The chemical problem at this site on the DinB-like domain-containing protein from Flavobacteriaceae is its mixed surface. Tyrosines, histidines and a tryptophan lie among lysines, acids and amides, spread over helices and loops, so a binder has to cover rings while accommodating the polar groups beside them. All structures and binding effects here were computed rather than measured, and may be mistaken.

The target sequence was: MKINELKKSDYPEYYQQYTSLLPDLELMELLQSQKETMVSLFNSTEDLDLHFTYAEGKWTIAEVLQHMLDTERIFQYRALCISRKDLASLPGFDQDKYVSVSKGNERSLSGFIDEYKAVRDSTIFMFKSFSEEMMKSVGLSNGQDLSTAAAGFIIAGHEKHHLKLFNLKYKL

The starting design, a 66-residue minibinder, was: MTPEEYEALRKAALQALYDYLEDNDSRSNTPEAKALQEAVDVFGALARGEDPDAAIAFRRQHGYPV

Predicted complex (target, then binder):
Amino acid sequence: MKINELKKSDYPEYYQQYTSLLPDLELMELLQSQKETMVSLFNSTEDLDLHFTYAEGKWTIAEVLQHMLDTERIFQYRALCISRKDLASLPGFDQDKYVSVSKGNERSLSGFIDEYKAVRDSTIFMFKSFSEEMMKSVGLSNGQDLSTAAAGFIIAGHEKHHLKLFNLKYKL
Amino acid sequence: MTPEEYEALRKAALQALYDYLEDNDSRSNTPEAKALQEAVDVFGALARGEDPDAAIAFRRQHGYPV
Repeated sequence: MKINELKKSDYPEYYQQYTSLLPDLELMELLQSQKETMVSLFNSTEDLDLHFTYAEGKWTIAEVLQHMLDTERIFQYRALCISRKDLASLPGFDQDKYVSVSKGNERSLSGFIDEYKAVRDSTIFMFKSFSEEMMKSVGLSNGQDLSTAAAGFIIAGHEKHHLKLFNLKYKL
Repeated sequence: MTPEEYEALRKAALQALYDYLEDNDSRSNTPEAKALQEAVDVFGALARGEDPDAAIAFRRQHGYPV
């Protein structure tokens, strides 16, 4: 499935900030190619300071990495439930609270990279298992419509958004 | 105001939310992000001739985006 196959009804307008960053490619291609980009970025960056922030009150690089991992897992769960035709309204999460209690700043870069690879591979295998019907299934997240496929593209788009910020704000 | 004017305000509030999130690591649980999302909900409801208080109540009951 390519992003141009998503309808406006497949996700809240709020997520257009992420989906608009994506080229018109297959979801599986996006997930795999972006995995390679992320791993390459953090493996090739000399003297990376995980505790760097670009302004007071902003997250460190470690905290952004932790946020990205948490977000991918949440959208995996949403995609799983929606693919199974679960009709419950799936809850949101408090990003600031999750980051603050995670102790991400105590984590190593190699630990983040290892976890990132495992989480992304889990995402790839889960979406690979979905039939075309499962991909088009629509459920409720925060009381608003979300399709299985849209959850996948939001993972990719949210990552593109943070890759952009790493470059422009964190100077990676 | 006309429905069209309310829709223009809704789009402006949405763009302000996007700009805020880009400058703040997509942190959507801040009071500022919540206020911007509620503005989107209010102007959207008004553009459709719906009750804006019901739109806010729904948002607060079911949570803010993310």

Every mutation was made in the binder and compared with the reference, the best design up to that point.

In round 1, with p.Tyr18Asn in the sequence, predicted affinity was lower. Binder Tyr18, in the first helix, had donated a hydrogen bond to the backbone of target Glu13 and lain against target Gln17. The variant could not be placed reliably, but asparagine probably lacked the reach for either contact.

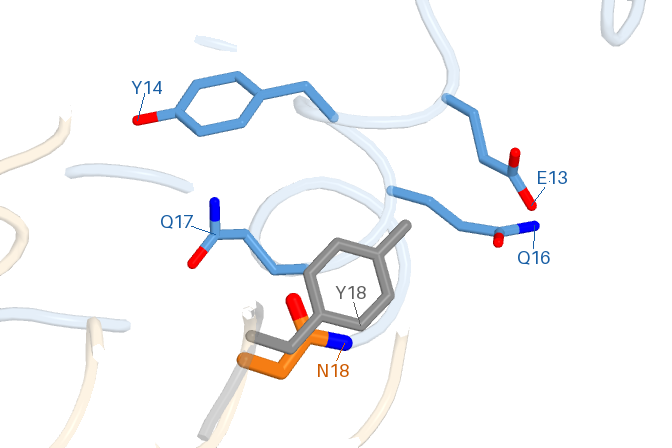
p.Tyr18Asn near target Glu13, Tyr14 and Gln17, with the old side chain gray, the new one orange and target residues blue. Throughout, dashed lines are the polar contacts of just the one model drawn; the text follows the consensus of the predictions, so the two can differ.

Relative to the reference, p.Arg27Met in round 2 probably bound about the same. In the binder loop after the first helix, Arg27 had rested on target Trp59, bonded to the Gly57 backbone and paired with Asp96. Methionine gave up the polar bonds but lay along target Lys58, Trp59 and Asp96, suggesting that a long nonpolar chain could compensate. Arginine stayed.

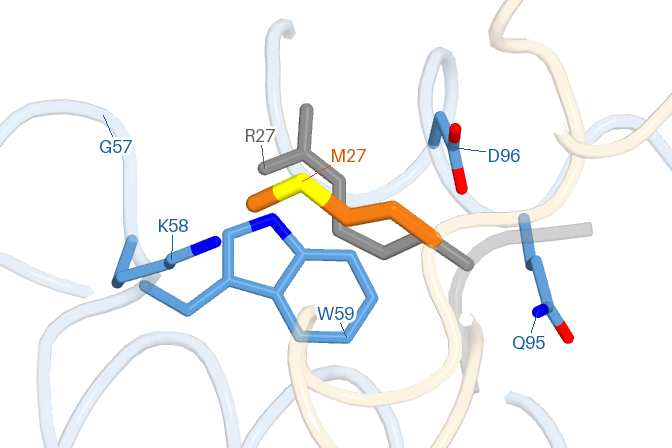
p.Arg27Met beside target Gly57, Lys58, Trp59 and Asp96.

In round 3, p.Ser26Lys was expected to weaken binding. The loop serine had hydrogen-bonded to target Tyr18 and His161. No dependable pose emerged with lysine, so I can only infer that a long, charged chain had too little room between those rings.

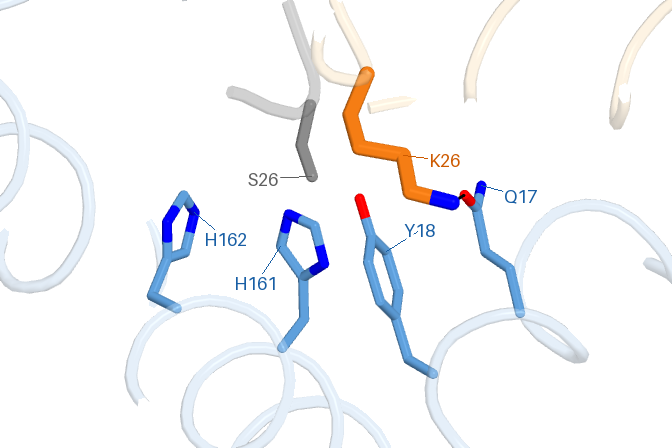
p.Ser26Lys near target Tyr18, His161 and His162.

When round 4 introduced p.His62Thr, modelled binding stayed about the same. Both residues, in the binder's third helix, touched target Gly143, so the imidazole seemed dispensable. The reference kept its histidine.

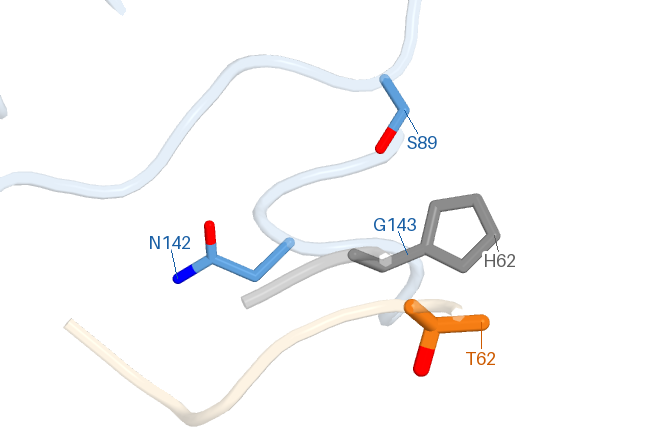
p.His62Thr beside target Asn142 and Gly143.

Round 5, p.Leu17Pro + p.Glu22Asp + p.Ser26Ala, was a predicted step backward. Leu17 had contacted target Tyr14, Glu22 had formed a salt bridge with target Lys164, and Ser26 had supplied the hydrogen bonds just described. Proline disrupts helices, aspartate shortens the acid's reach and alanine has no hydroxyl, but the pose was uncertain and no single cause could be isolated.

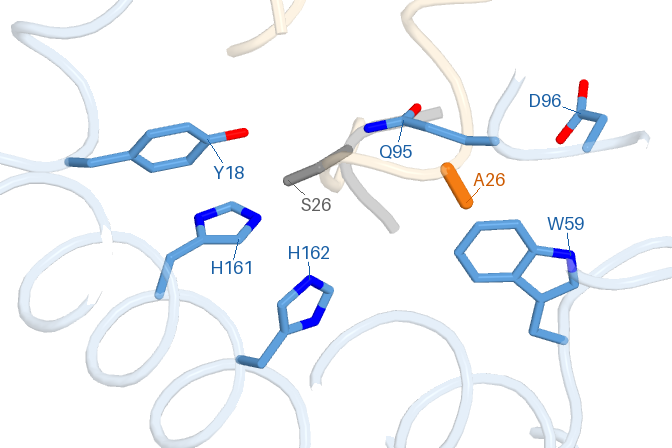
p.Ser26Ala, laid onto the earlier design's pose, near target Tyr18, His161 and His162.

With p.Val66Asn in round 6, computed affinity was higher. The C-terminal valine had leaned on target Phe93 and Gln95 while its backbone bonded to Arg78, Phe93 and Asn142. Asparagine kept the backbone bonds to target Arg78 and Phe93 and added hydrogen bonds to Tyr14 and Tyr15. An amide apparently suited this tyrosine-lined spot better than a branched hydrocarbon, and the variant became the reference.

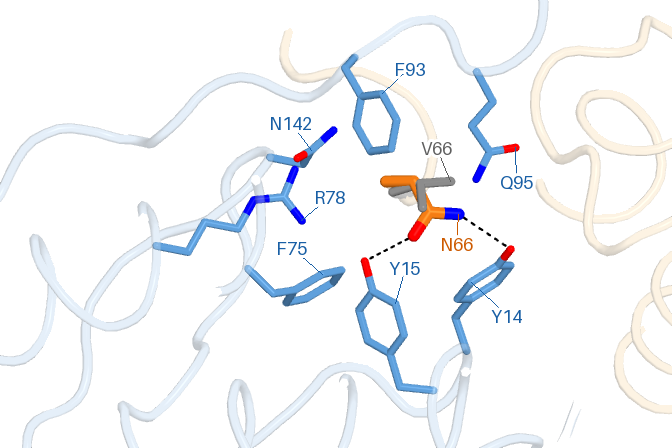
p.Val66Asn among target Tyr14, Tyr15, Arg78 and Phe93.

In round 7, p.Leu21Tyr + p.Tyr64Thr probably bound far worse than the reference. Tyr21, in the first helix, extended leucine's contact with target Tyr14 to Gln17, while Thr64 in the tail kept a backbone bond to target Asn142. Elsewhere, binder Leu17 left target Tyr14, and binder Asp25 and Ser28 lost bonds to target Trp59 and Gln95. The binder may have been nudged out of position, though either mutation could have done it.

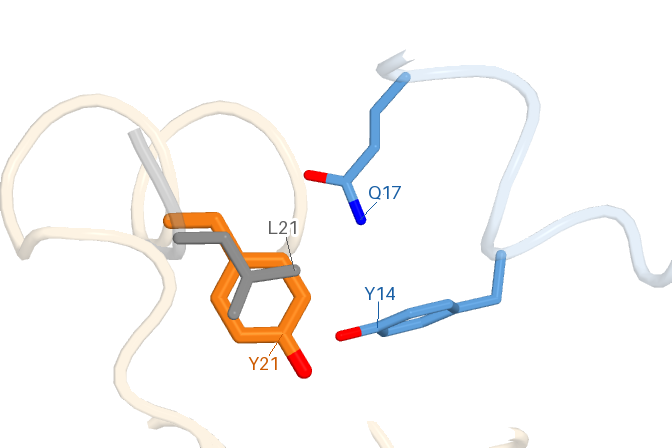
p.Leu21Tyr beside target Tyr14 and Gln17.

Round 8, p.Asp25Asn + p.Arg59Phe + p.Asn66His, was expected to weaken binding greatly. Loop residue Asp25 had bonded to target Tyr170 and the Trp59 backbone, third-helix Arg59 to target Gln144, and Asn66 to target Tyr14 and Tyr15. Polar anchors across the interface changed at once, and without a trustworthy pose their effects could not be separated.

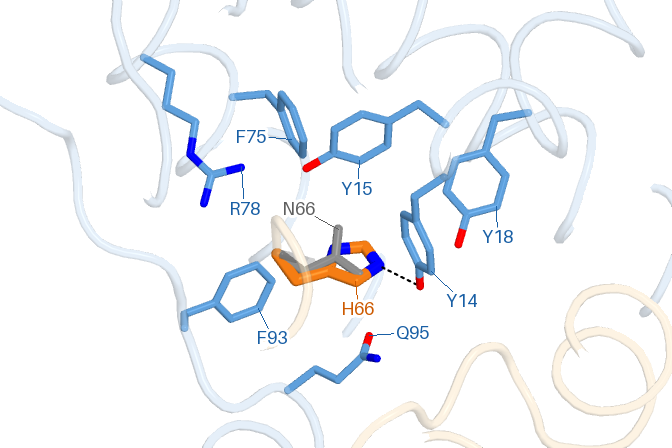
p.Asn66His near target Tyr14, Tyr15, Arg78 and Phe93.

When p.Glu22Lys was introduced in round 9, predicted binding weakened sharply. Glutamate, late in the first helix, had paired with target Lys164. The variant's placement was unreliable, but repulsion between the new lysine and that lysine-bearing target helix was a plausible cause.

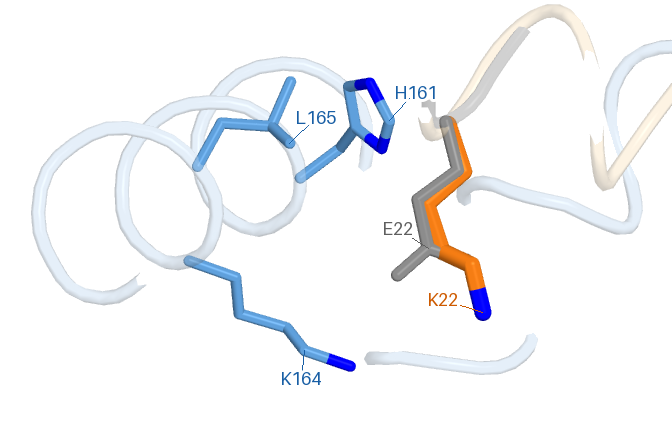
p.Glu22Lys near target His161, Lys164 and Leu165.

Round 10, p.Glu22Phe, was a computed improvement and became the reference. The salt bridge disappeared, and the ring settled against target His161, Lys164, Leu165 and Lys169. Lysine is largely hydrocarbon below its tip, so these residues can form a nonpolar bed. Covering it was presumably worth more than the ion pair.

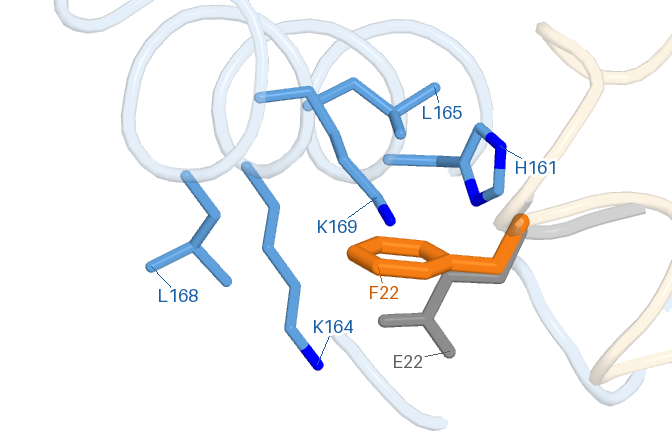
p.Glu22Phe among target His161, Lys164, Leu165 and Lys169.

With p.Leu21Asn + p.Ser26Gly in round 11, predicted affinity rose, and both were carried forward. Where leucine had only touched target Tyr14, Asn21 hydrogen-bonded to Tyr14 and Gln17. Gly26 surrendered serine's bonds to target Tyr18 and His161 but made a backbone bond to Gln95. A better polar match or a freer loop could each have helped, and the credit stayed with the pair.

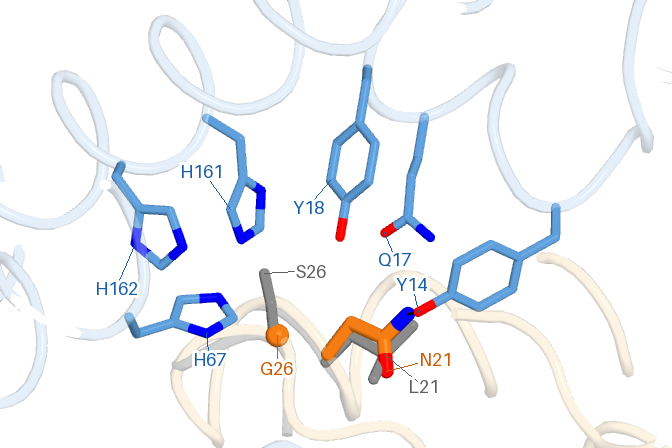
p.Ser26Gly and p.Leu21Asn near target Tyr14, Gln17, Tyr18 and His161.

In round 12, p.Ala12Arg probably bound the same as the reference. Neither side chain at this first-helix position made lasting contact with the target, and alanine was retained.

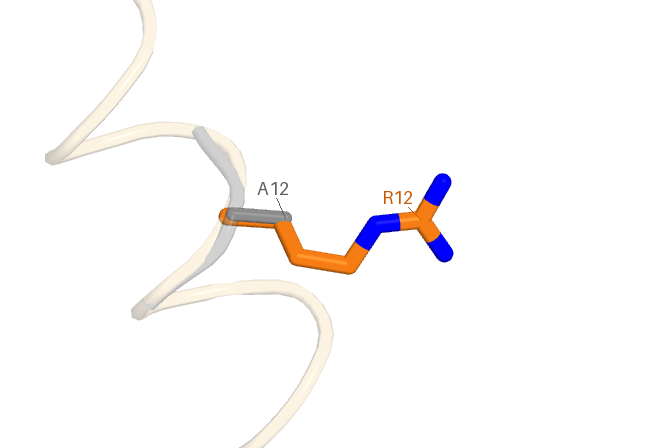
p.Ala12Arg, with no target residue close enough to be drawn.

Round 13, p.Phe22Tyr + p.Asp25Asn, was expected to weaken binding. Tyrosine touched the same target residues as phenylalanine. Asn25 still met target Trp59 and Tyr170 but lost the bond to the Trp59 backbone. I would suspect that lost bond, though burying a new hydroxyl at position 22 might also have been costly.

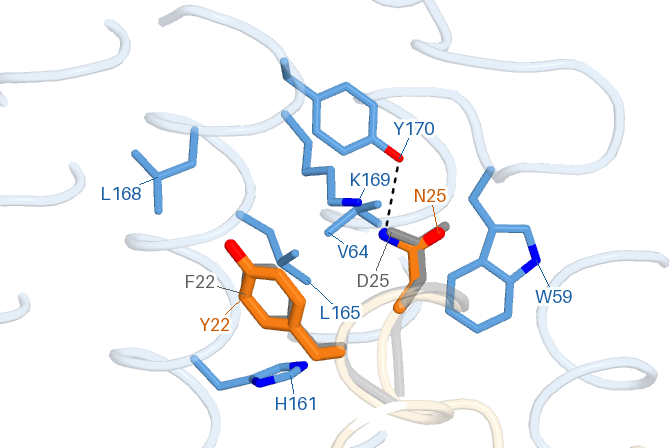
p.Asp25Asn and p.Phe22Tyr near target Trp59, Leu165, Lys169 and Tyr170.

When round 14 introduced p.Asn21Phe, modelled binding became much weaker. The ring still touched target Tyr14 and Gln17 but could not replace the amide's hydrogen bonds. Binder Leu17, Phe22 and Gly26 also lost contacts with target Tyr14, His161 and Gln95, respectively. Alongside round 7, this suggested that an aromatic ring crowded position 21.

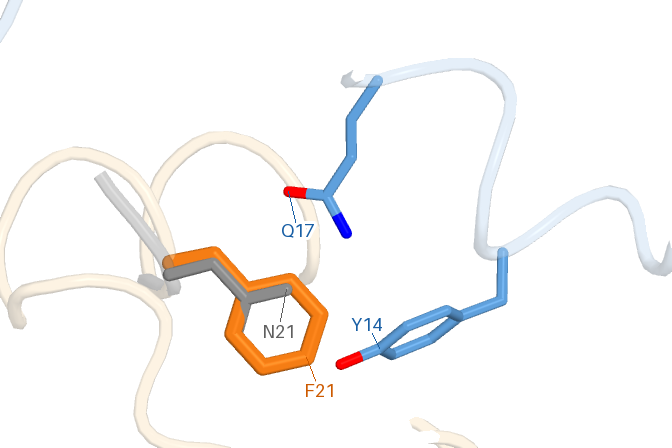
p.Asn21Phe beside target Tyr14 and Gln17.

Round 15, p.Arg10Glu + p.Ser28Ile + p.Val42Ala, was a predicted improvement, and all were carried forward. In the loop, Ile28 traded serine's hydrogen bonds to target Gln95 for close packing against it and a backbone bond to Asp96. In the first helix, Glu10 replaced a salt bridge to target Glu13 with a seemingly unfavorable like-charge approach. Position 42, in the second helix, stayed clear of the target. The loop change offered the readiest explanation, but it was not tested alone.

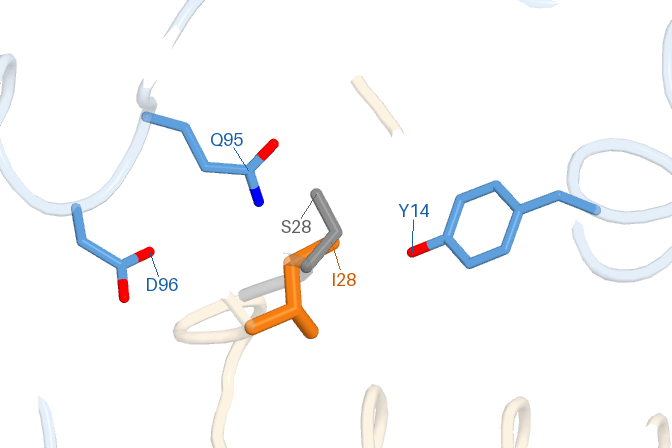
p.Ser28Ile near target Tyr14, Gln95 and Asp96.

With p.Ile28Leu in round 16, computed affinity was lower. Leucine kept the backbone bond to target Asp96 but contacted Tyr14 instead of Gln95. Since these side chains are isomers, shape probably mattered, with branching near the backbone fitting Gln95 better.

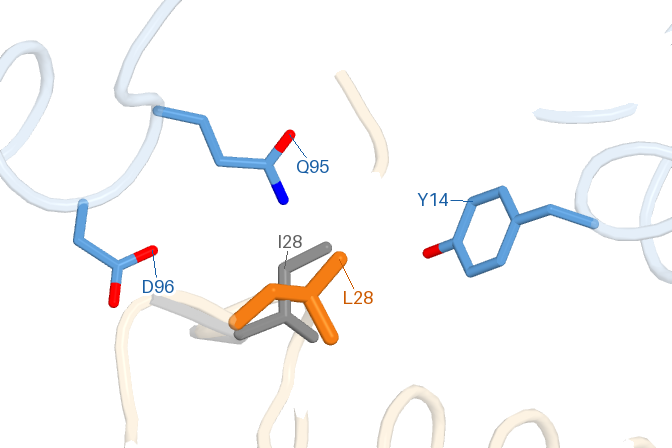
p.Ile28Leu near target Tyr14, Gln95 and Asp96.

In round 17, p.Phe58Leu probably bound far worse than the reference. The third-helix ring had covered target Gly143, whose lack of a side chain leaves the backbone accessible. Leucine made no stable target contact, and binder Ile28 and Asn29 lost their backbone bonds to target Asp96. The ring may have helped seat the whole binder.

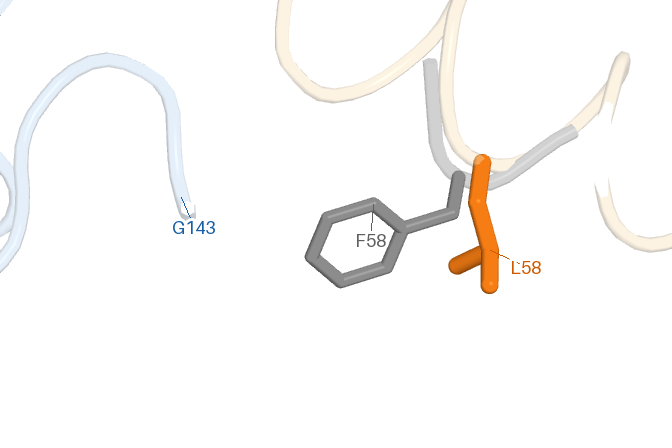
p.Phe58Leu beside target Gly143.

Round 18, p.Leu17Phe, was expected to weaken binding severely. Both residues touched target Tyr14, but with phenylalanine, binder Phe22 lost target His161 and binder Ile28 lost target Gln95 and Asp96. The extra bulk on the first helix seemingly disturbed contacts well beyond its own.

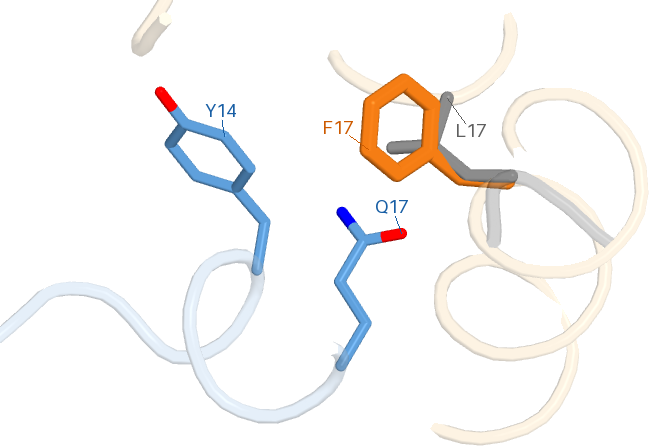
p.Leu17Phe beside target Tyr14 and Gln17.

The best design overall came from round 15 and carried p.Arg10Glu + p.Leu21Asn + p.Glu22Phe + p.Ser26Gly + p.Ser28Ile + p.Val42Ala + p.Val66Asn. It was predicted to bind far better than the starting design, with a confidently modelled interface.

Its sequence was: MTPEEYEALEKAALQALYDYNFDNDGRINTPEAKALQEAVDAFGALARGEDPDAAIAFRRQHGYPN

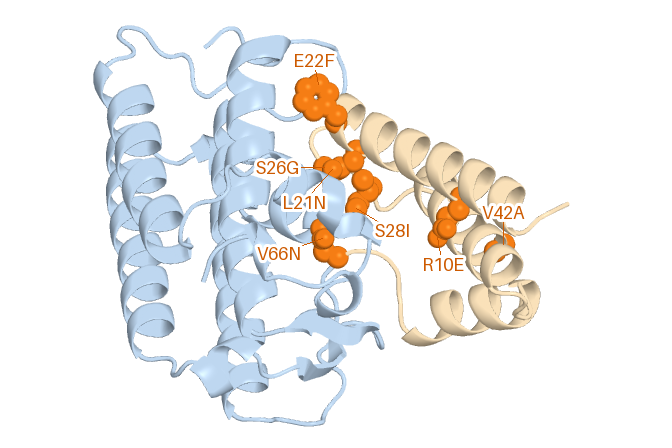
The final complex, with the target pale blue, the binder pale orange and side chains that differ from the start as orange spheres.

Taken together, the predictions favored binder phenylalanines at position 22, against target His161, Leu165 and the neighboring lysines, and at 58, over target Gly143. Around target Tyr14 and Gln17, they favored leucine at binder position 17, tyrosine at 18 and a small amide at 21. The preferred binder loop had Asp25 bonded to target Trp59 and Tyr170, glycine at 26, and isoleucine at 28 against target Gln95, although the support for Asp25, Gly26 and Asn21 came partly or wholly from combined mutations. At the C terminus, the models preferred Asn66 near target Tyr15, with its backbone held by target Arg78 and Phe93. Binder positions 12, 27 and 62 tolerated the substitutions tried. The predictions argued against aromatic bulk at binder positions 17 and 21, lysine at 22 or 26, leucine at 28, and trimming away the rings at 18 or 58.